# Mutating a minibinder against an NTF2 family protein

The target is a nuclear transport factor 2 (NTF2) family protein from Actinomycetes: MTTTEIQNTERVTKIFEAFGRGDVAYILDQLADDARFVSHLDPVVPWAGEFSGKDNVARFFQALGGSVDVTDHPVNAVVAQDDTVVAMGDVSFSVRETGKIGSSSWVYIFKLANGQVHSYDQFNDPGLAEAFR

The starting binder has 86 residues: SSDKWFLTVKEEQVDKIAGSIIKAGNIVLDNVRYNPKIPKKRRIKYLKILIGIVETALEYVKDEENREELEEVLEDLKEELEELEQ

Modelled complex:
Amino acid sequence: MTTTEIQNTERVTKIFEAFGRGDVAYILDQLADDARFVSHLDPVVPWAGEFSGKDNVARFFQALGGSVDVTDHPVNAVVAQDDTVVAMGDVSFSVRETGKIGSSSWVYIFKLANGQVHSYDQFNDPGLAEAFR
Amino acid sequence: SSDKWFLTVKEEQVDKIAGSIIKAGNIVLDNVRYNPKIPKKRRIKYLKILIGIVETALEYVKDEENREELEEVLEDLKEELEELEQ
């Protein structure tokens, strides 16, 4: 593993730690100004869609935190190769409005350059959307 | 149906993310094969996510090289899934 790959792994791991404590400001500080988050989900999911730029990424986290209480988010693997970090894991949550319980496995793809996240693509099993129907 | 995979990008942008999807498919494949820390049940789930996304990307991809690489990684992912489910 190259020095860059080690550093990228460490940065993504710290982002997951910040997510676990609700520290969105830390996460935003790790992003390029034009970073692009894409949550590849049915639009019924409040945080689905494309969010470009730090202000819009902040809105992604606002939609997520405003709509669900994330009860568990285990990260099962983090793998860096070149400029890319792929993470695999699971999520469990309750929907704030209804109390419905949802869960999903996920695969996240980060692309980094010069110590900053430039893009994030989120993929979940499609059953996640059923919590919002 | 409720089982449909989504790519939340404009159809003309699928070729721009295809490289990331191809790389993720290969990384997941290697990790599933060689990482003893991930339980078999979770390996199956991650493979199914990548298979679904790759199949969806193939519906829209226009670049021939991207299509060929997506088809190759799809074959490899399905082969590994079949082996795990035996």

The site spans the target's strands, including Val79, Val86, Met88, Val107, Ile109 and Phe123, and its loop from His40 to Pro43. The binder meets it with an N-terminal loop and two helices. Every structure and effect here is computed, and none has experimental confirmation. Each mutant is built on the current lead, the best design so far, and compared with it.

## T8Y and Q13E

Q: Binder Thr8 hydrogen-bonds with the target's Ser39, His40 and Leu41 and touches Gly49; Gln13 has no steady contact. Is this pair predicted to be beneficial, detrimental or neutral?

A: Beneficial, and this mutant becomes the current lead. Tyr8 keeps the bonds to His40 and Leu41 and lies against target residues 38 to 41 and Gly49, while Glu13 finds no steady partner. The ring's broader coverage probably helps, though neither mutation is tested alone.

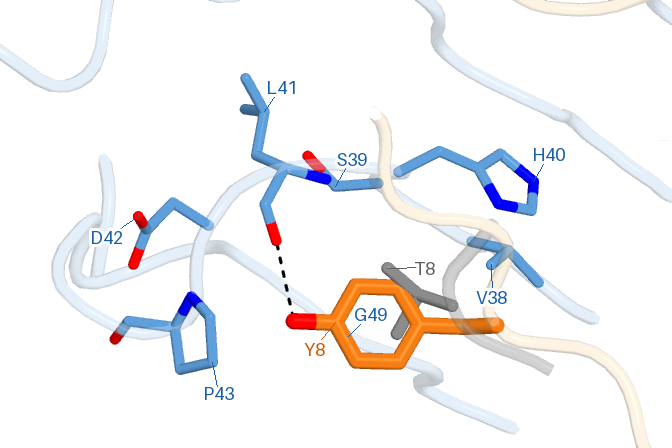
T8Y beside target Val38 to Pro43 and Gly49, with the old side chain gray, the new one orange and target residues blue. Only one of the repeated predictions is pictured each time, with dashes for its possible hydrogen bonds; a bond that most other predictions lack is treated as absent in the text.

## Y8P

Q: Binder Tyr8 lines that target loop, its backbone bonding to His40. Does Y8P lose predicted affinity?

A: Yes, affinity is lost in the model. Pro8 only touches His40, and both hydrogen bonds disappear. Proline has no backbone NH and restricts the chain, which may spoil the fit.

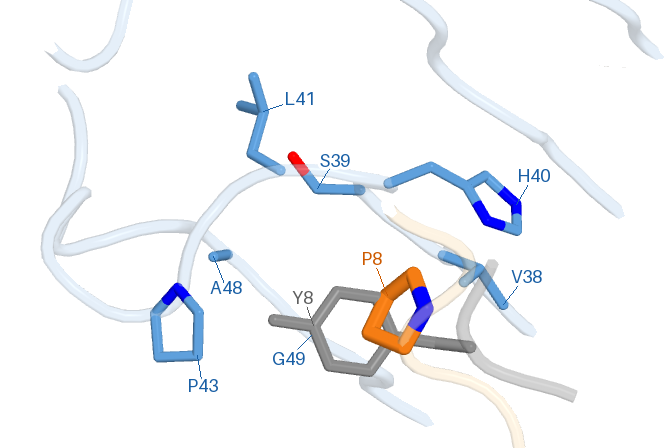
Y8P beside target Val38 to Leu41.

## Y8L and N31V

Q: Binder Tyr8 covers the target loop, and Asn31, in helix 1, touches target Met88. Is this mutant a poorer predicted binder than the current lead?

A: No, it is about equivalent, and the lead stays. Leu8 contacts only His40 but keeps its backbone bond, while Val31 reaches target Ala77 as well as Met88. Either the ring is dispensable or the valine compensates.

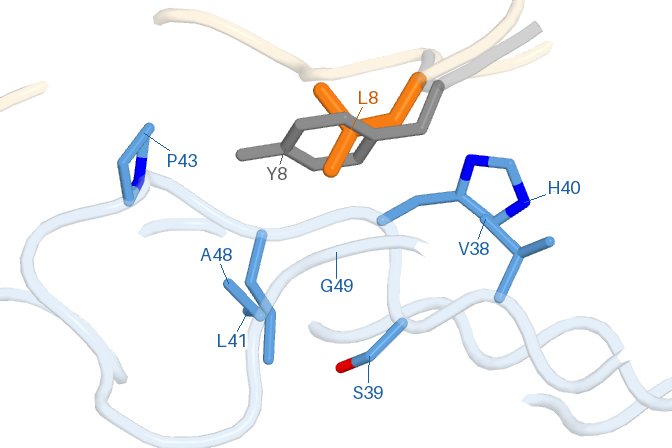
Y8L beside target Val38 to Leu41.

## S20A and Y46N

Q: Binder Ser20 touches target Ile109 and bonds to Lys111. Tyr46, in helix 2, rests on target Met88, Gly89 and Ser105 and bonds to Asn76 and the Gly89 backbone. Should we expect these mutations to leave binding intact?

A: No, the prediction is much worse. The binder shifts, leaving Ala20 with only glancing contacts and Asn46 beside target Ile109, Phe123 and Asp121. Losing the large ring may unseat it, though S20A could contribute.

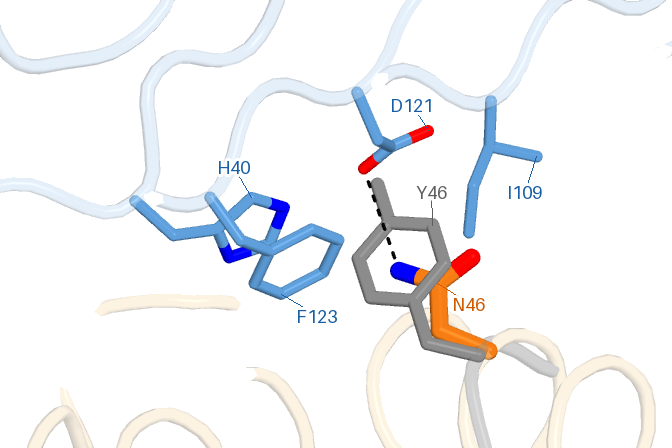
Y46N near target His40, Ile109, Asp121 and Phe123, with the old binder laid onto the new pose.

## I27H and V28D

Q: Binder Ile27 rests on target Val79 and Val86, and Val28 on Met88 and Val107. Would these mutations be expected to raise or lower binding?

A: Lower it sharply, most likely. The pose moves, and neither new residue holds a steady contact. This hydrophobic patch probably cannot repay the cost of stripping water from polar groups, especially a charged aspartate.

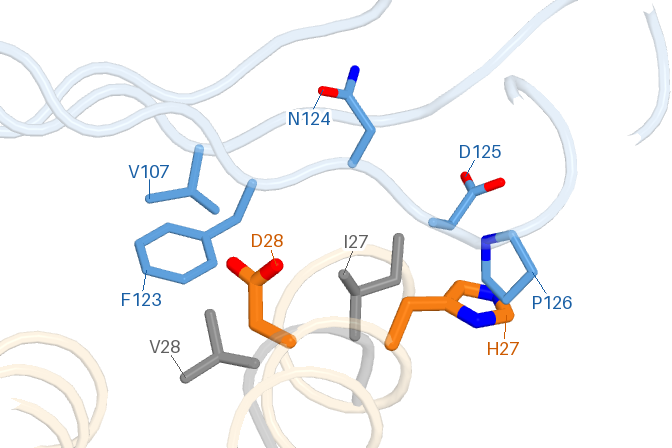
I27H and V28D with target Val107 and Phe123 to Pro126, the old binder laid onto the new pose.

## K4Y and L7T

Q: Binder Lys4 grazes target Pro126, and Leu7 lies against His40 and Phe123. Which label does the prediction earn: beneficial, detrimental or neutral?

A: Strongly detrimental. In a shifted pose, Tyr4 has no steady partner, Thr7 bonds to the backbone of target Leu41 and Asp42, and binder Phe6 loses its contacts. The loop may need a larger residue at 7, but two things change at once.

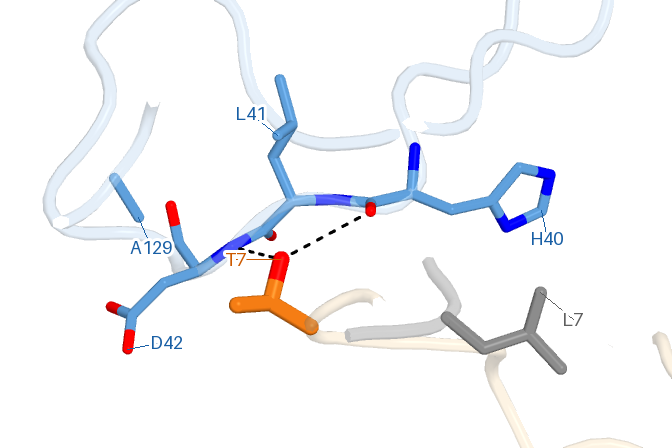
L7T near target His40, Leu41 and Asp42, with the old binder laid onto the new pose.

## W5H

Q: Binder Trp5 leans on target Pro126. Does W5H lose affinity in the model?

A: No, predicted affinity is preserved, and the lead stays. His5 only brushes Pro126, while binder Phe6 moves there from target residues 41 to 43. The loop seems able to rearrange to compensate.

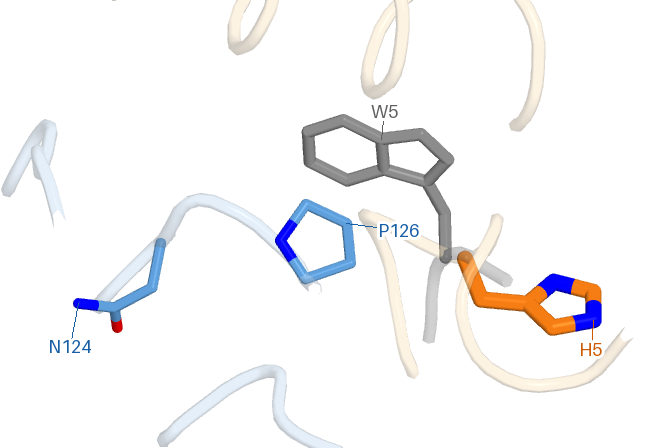
W5H near target Asn124 and Pro126.

## I27T

Q: Binder Ile27 sits on target Val79 and Val86. Is I27T predicted to be a poorer binder?

A: Yes, a poorer one. Thr27 touches both valines, but it is smaller and brings a hydroxyl to a nonpolar surface, which probably weakens the packing.

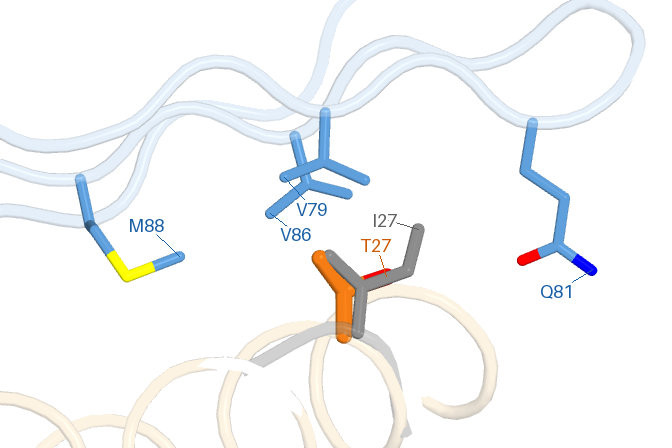
I27T near target Val79, Gln81, Val86 and Met88.

## L7H and K23L

Q: Binder Leu7 contacts target His40 and Phe123. Lys23 touches target Gln81 and Thr84, forms a salt bridge with Asp82 and lies near the like-charged Lys111. Should we expect binding to change?

A: No, it is predicted to stay about the same, so the lead holds. His7 settles on target Leu41 and Asp42, and Leu23 keeps Gln81 and Thr84. Losing the salt bridge may be offset by losing the repulsion. Binder Tyr8 also drops its bond to His40, so that bond appears not to be essential.

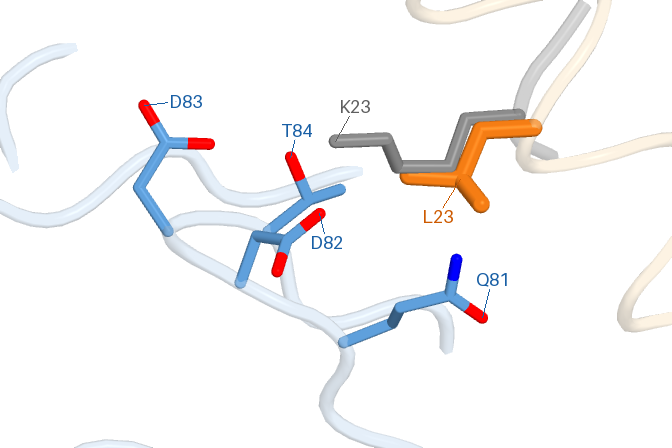
K23L beside target Gln81 to Thr84.

## K4E and K23E

Q: Binder Lys4 skims target Pro126, while Lys23 lies between target Asp82 and Lys111. Would two charge reversals raise or lower predicted binding?

A: Lower it, most likely. Glu4 still skims Pro126. Glu23 pairs with Lys111 and bonds to Thr84, but now faces the negative Asp82. That repulsion may outweigh the gains, although K4E could share responsibility.

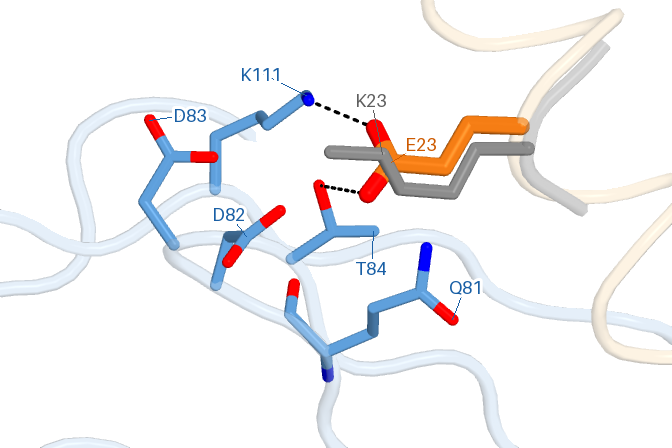
K23E near target Gln81 to Thr84 and Lys111.

## W5M and A24N

Q: Binder Trp5 touches target Pro126, and Ala24 nestles against Val86 and Ile109. Is the predicted effect beneficial, detrimental or neutral?

A: Severely detrimental. The model cannot place the binder with confidence, so no new contacts can be read. Since position 5 tolerates histidine, suspicion falls on the larger, polar Asn24.

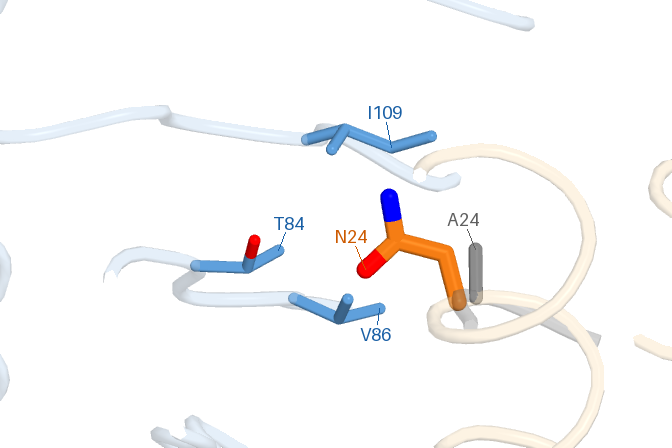
A24N near target Thr84, Val86 and Ile109, with the mutant laid onto the earlier design's pose.

## A24V

Q: Binder Ala24 offers one methyl group to target Val86 and Ile109. Does A24V lose predicted affinity?

A: Yes, a great deal. Val24 touches the same residues, but its neighbor Lys23 loses target Thr84, and binder Leu7 loses His40. The space seems too tight even for a hydrophobic enlargement.

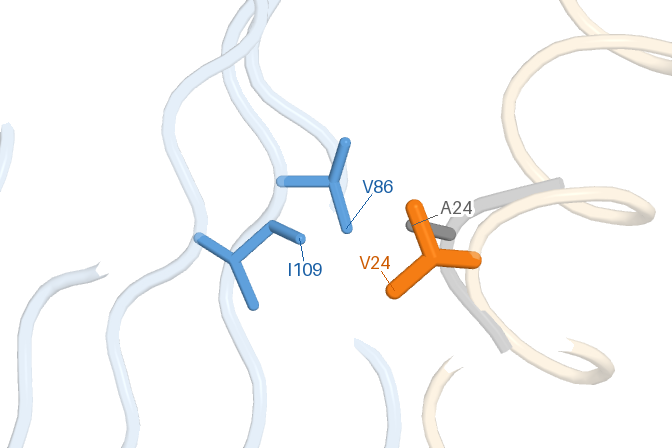
A24V against target Val86 and Ile109.

## F6M and I27V

Q: Binder Phe6 covers target Leu41, Asp42 and Pro43, and Ile27 covers Val79 and Val86. Is this mutant a poorer binder in the model?

A: Yes, it is predicted to be poorer. Met6 keeps only Leu41, and Val27 reaches both valines with one carbon fewer. Either mutation could thin the hydrophobic contact.

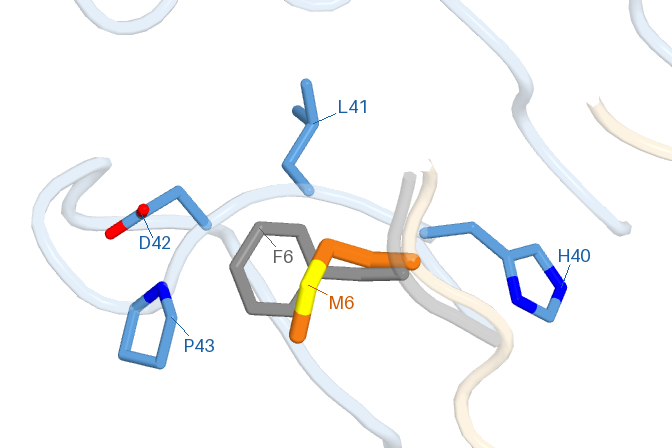
F6M beside target His40 to Pro43.

## F6Y and L7N

Q: Binder Phe6 and Leu7 together contact target residues 40 to 43 and Phe123. Should we expect these mutations to leave binding intact?

A: No, predicted binding falls steeply. The binder shifts, both new residues make only faint contact, and Tyr8 loses several contacts too. Added polarity at both positions may loosen the whole loop.

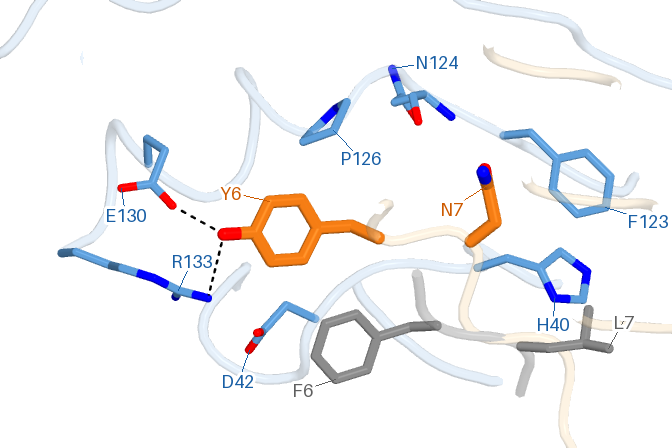
F6Y and L7N with target His40, Asp42 and Phe123, the old binder laid onto the new pose.

## K16E

Q: Binder Lys16, in helix 1, has no steady target contact. Would K16E be expected to raise or lower binding?

A: Raise it, most likely, and this mutant becomes the current lead. Glu16 forms a salt bridge with target Lys111, which is no longer close to binder Lys23. The gain plausibly comes from giving that positive charge an acidic partner.

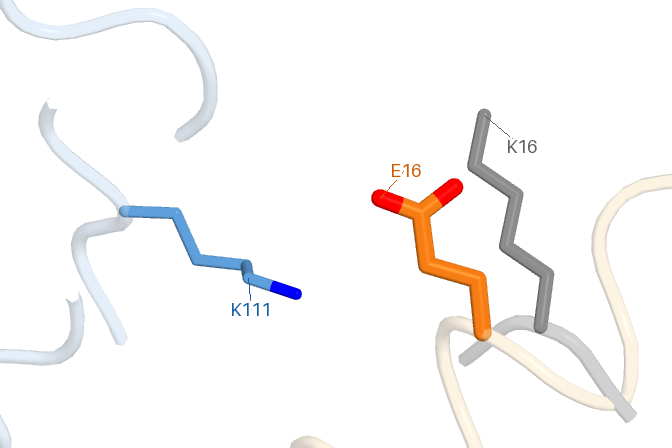
K16E near target Lys111.

## L7V and V28P

Q: Binder Leu7 touches target His40 and Phe123, and Val28 touches Met88 and Val107. Is the prediction beneficial, detrimental or neutral?

A: Heavily detrimental. Val7 only grazes His40, Pro28 only grazes target Val79 and Gln81, and binder Ile49 loses Phe123 and Asn124. Proline probably distorts helix 1, and the shorter Val7 may add to the loss.

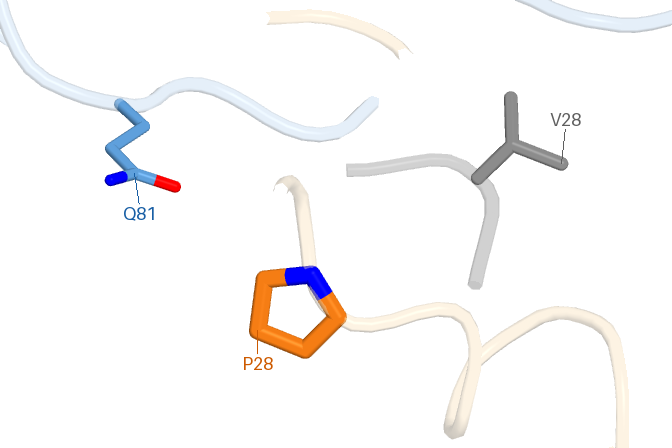
V28P near target Gln81, with the old binder laid onto the new pose.

## R42E and Y46F

Q: Binder Arg42 forms a salt bridge with target Asp90, and Tyr46 bonds to Asn76 and Gly89 while resting on Met88. Does this mutant lose predicted affinity?

A: No, it is preserved, and the lead stays. The pose is different, however: Phe46 lies on target His40, Ile109, Asp121 and Phe123, with Glu42 near the like-charged Asp121. The tie therefore says little about whether the original bonds are dispensable.

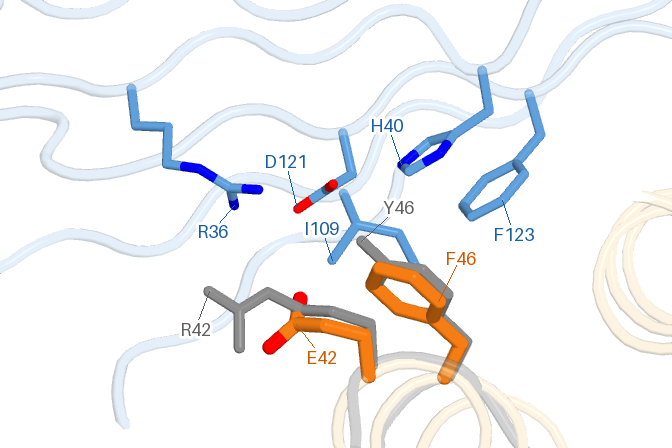
R42E and Y46F near target Arg36, His40, Ile109, Asp121 and Phe123, with the old binder laid onto the new pose.

## I27Y

Q: Binder Ile27 lies against target Val79 and Val86. Is I27Y a poorer predicted binder than the current lead?

A: Yes, far poorer. Tyr27 keeps both valines and adds a hydrogen bond to target Gln81, but binder Lys23 loses Asp82 and Thr84. The bulky ring probably disturbs the surrounding fit.

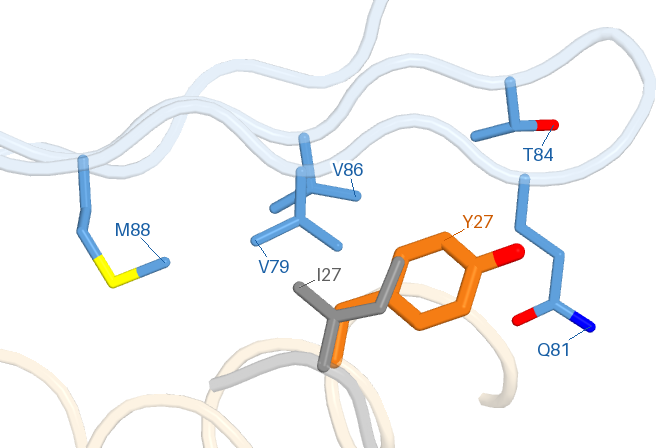
I27Y near target Val79, Gln81, Thr84, Val86 and Met88.

## E16D

Q: Binder Glu16 pairs with target Lys111. Should we expect E16D to change binding?

A: No, predicted binding is left intact, and the lead stays. Asp16 makes the same salt bridge, suggesting that charge matters more here than length.

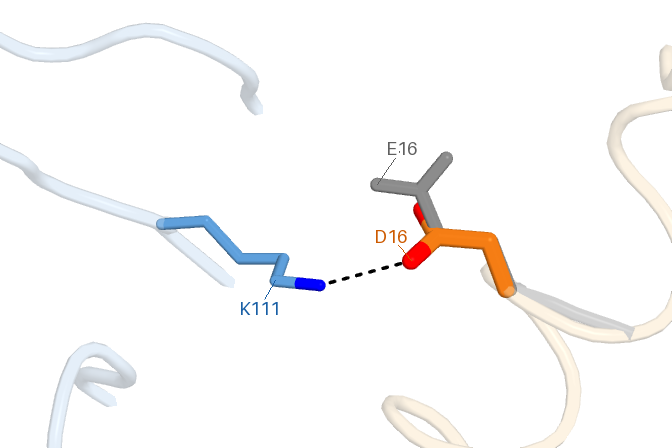
E16D near target Lys111.

## What this target wants from a binder

The best design carries T8Y, Q13E and K16E and is predicted to bind far better than the start: SSDKWFLYVKEEEVDEIAGSIIKAGNIVLDNVRYNPKIPKKRRIKYLKILIGIVETALEYVKDEENREELEEVLEDLKEELEELEQ

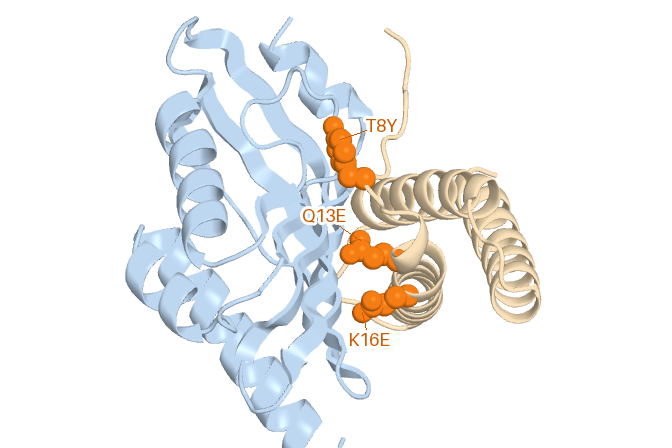
The final complex, target pale blue and binder pale orange, with the side chains changed from the start as orange spheres.

The predictions favor a closely fitted hydrophobic face on helix 1. Binder position 24 wants a small alanine against target Val86 and Ile109, and position 27 wants isoleucine on Val79 and Val86. Val28 on target Met88 and Val107 also looks worth keeping, though it is only changed in pairs. Extra bulk at 24 or 27, polar groups on this face and proline in the helix all accompany predicted losses.

At the edge, the predictions favor glutamate or aspartate at binder position 16 for target Lys111. Position 23 accepts lysine or, in a double mutant, leucine; an acid there faces target Asp82 and is best avoided.

In the binder's loop, the favored arrangement is Phe6, Leu7 and Tyr8 along target residues 38 to 43. Trp5 is replaceable by histidine, and paired mutants tolerate His7 or Leu8. Pro8 is disfavored, as are the mutants with threonine, asparagine or valine at 7.

On helix 2, the modelled interface rests on Arg42 pairing with target Asp90, an aromatic Tyr46 on Met88, and the hydrophobic Ile49, Leu50 and Ile53 over Val107 and Phe123. Those three are never mutated, so their importance is inferred from contacts alone.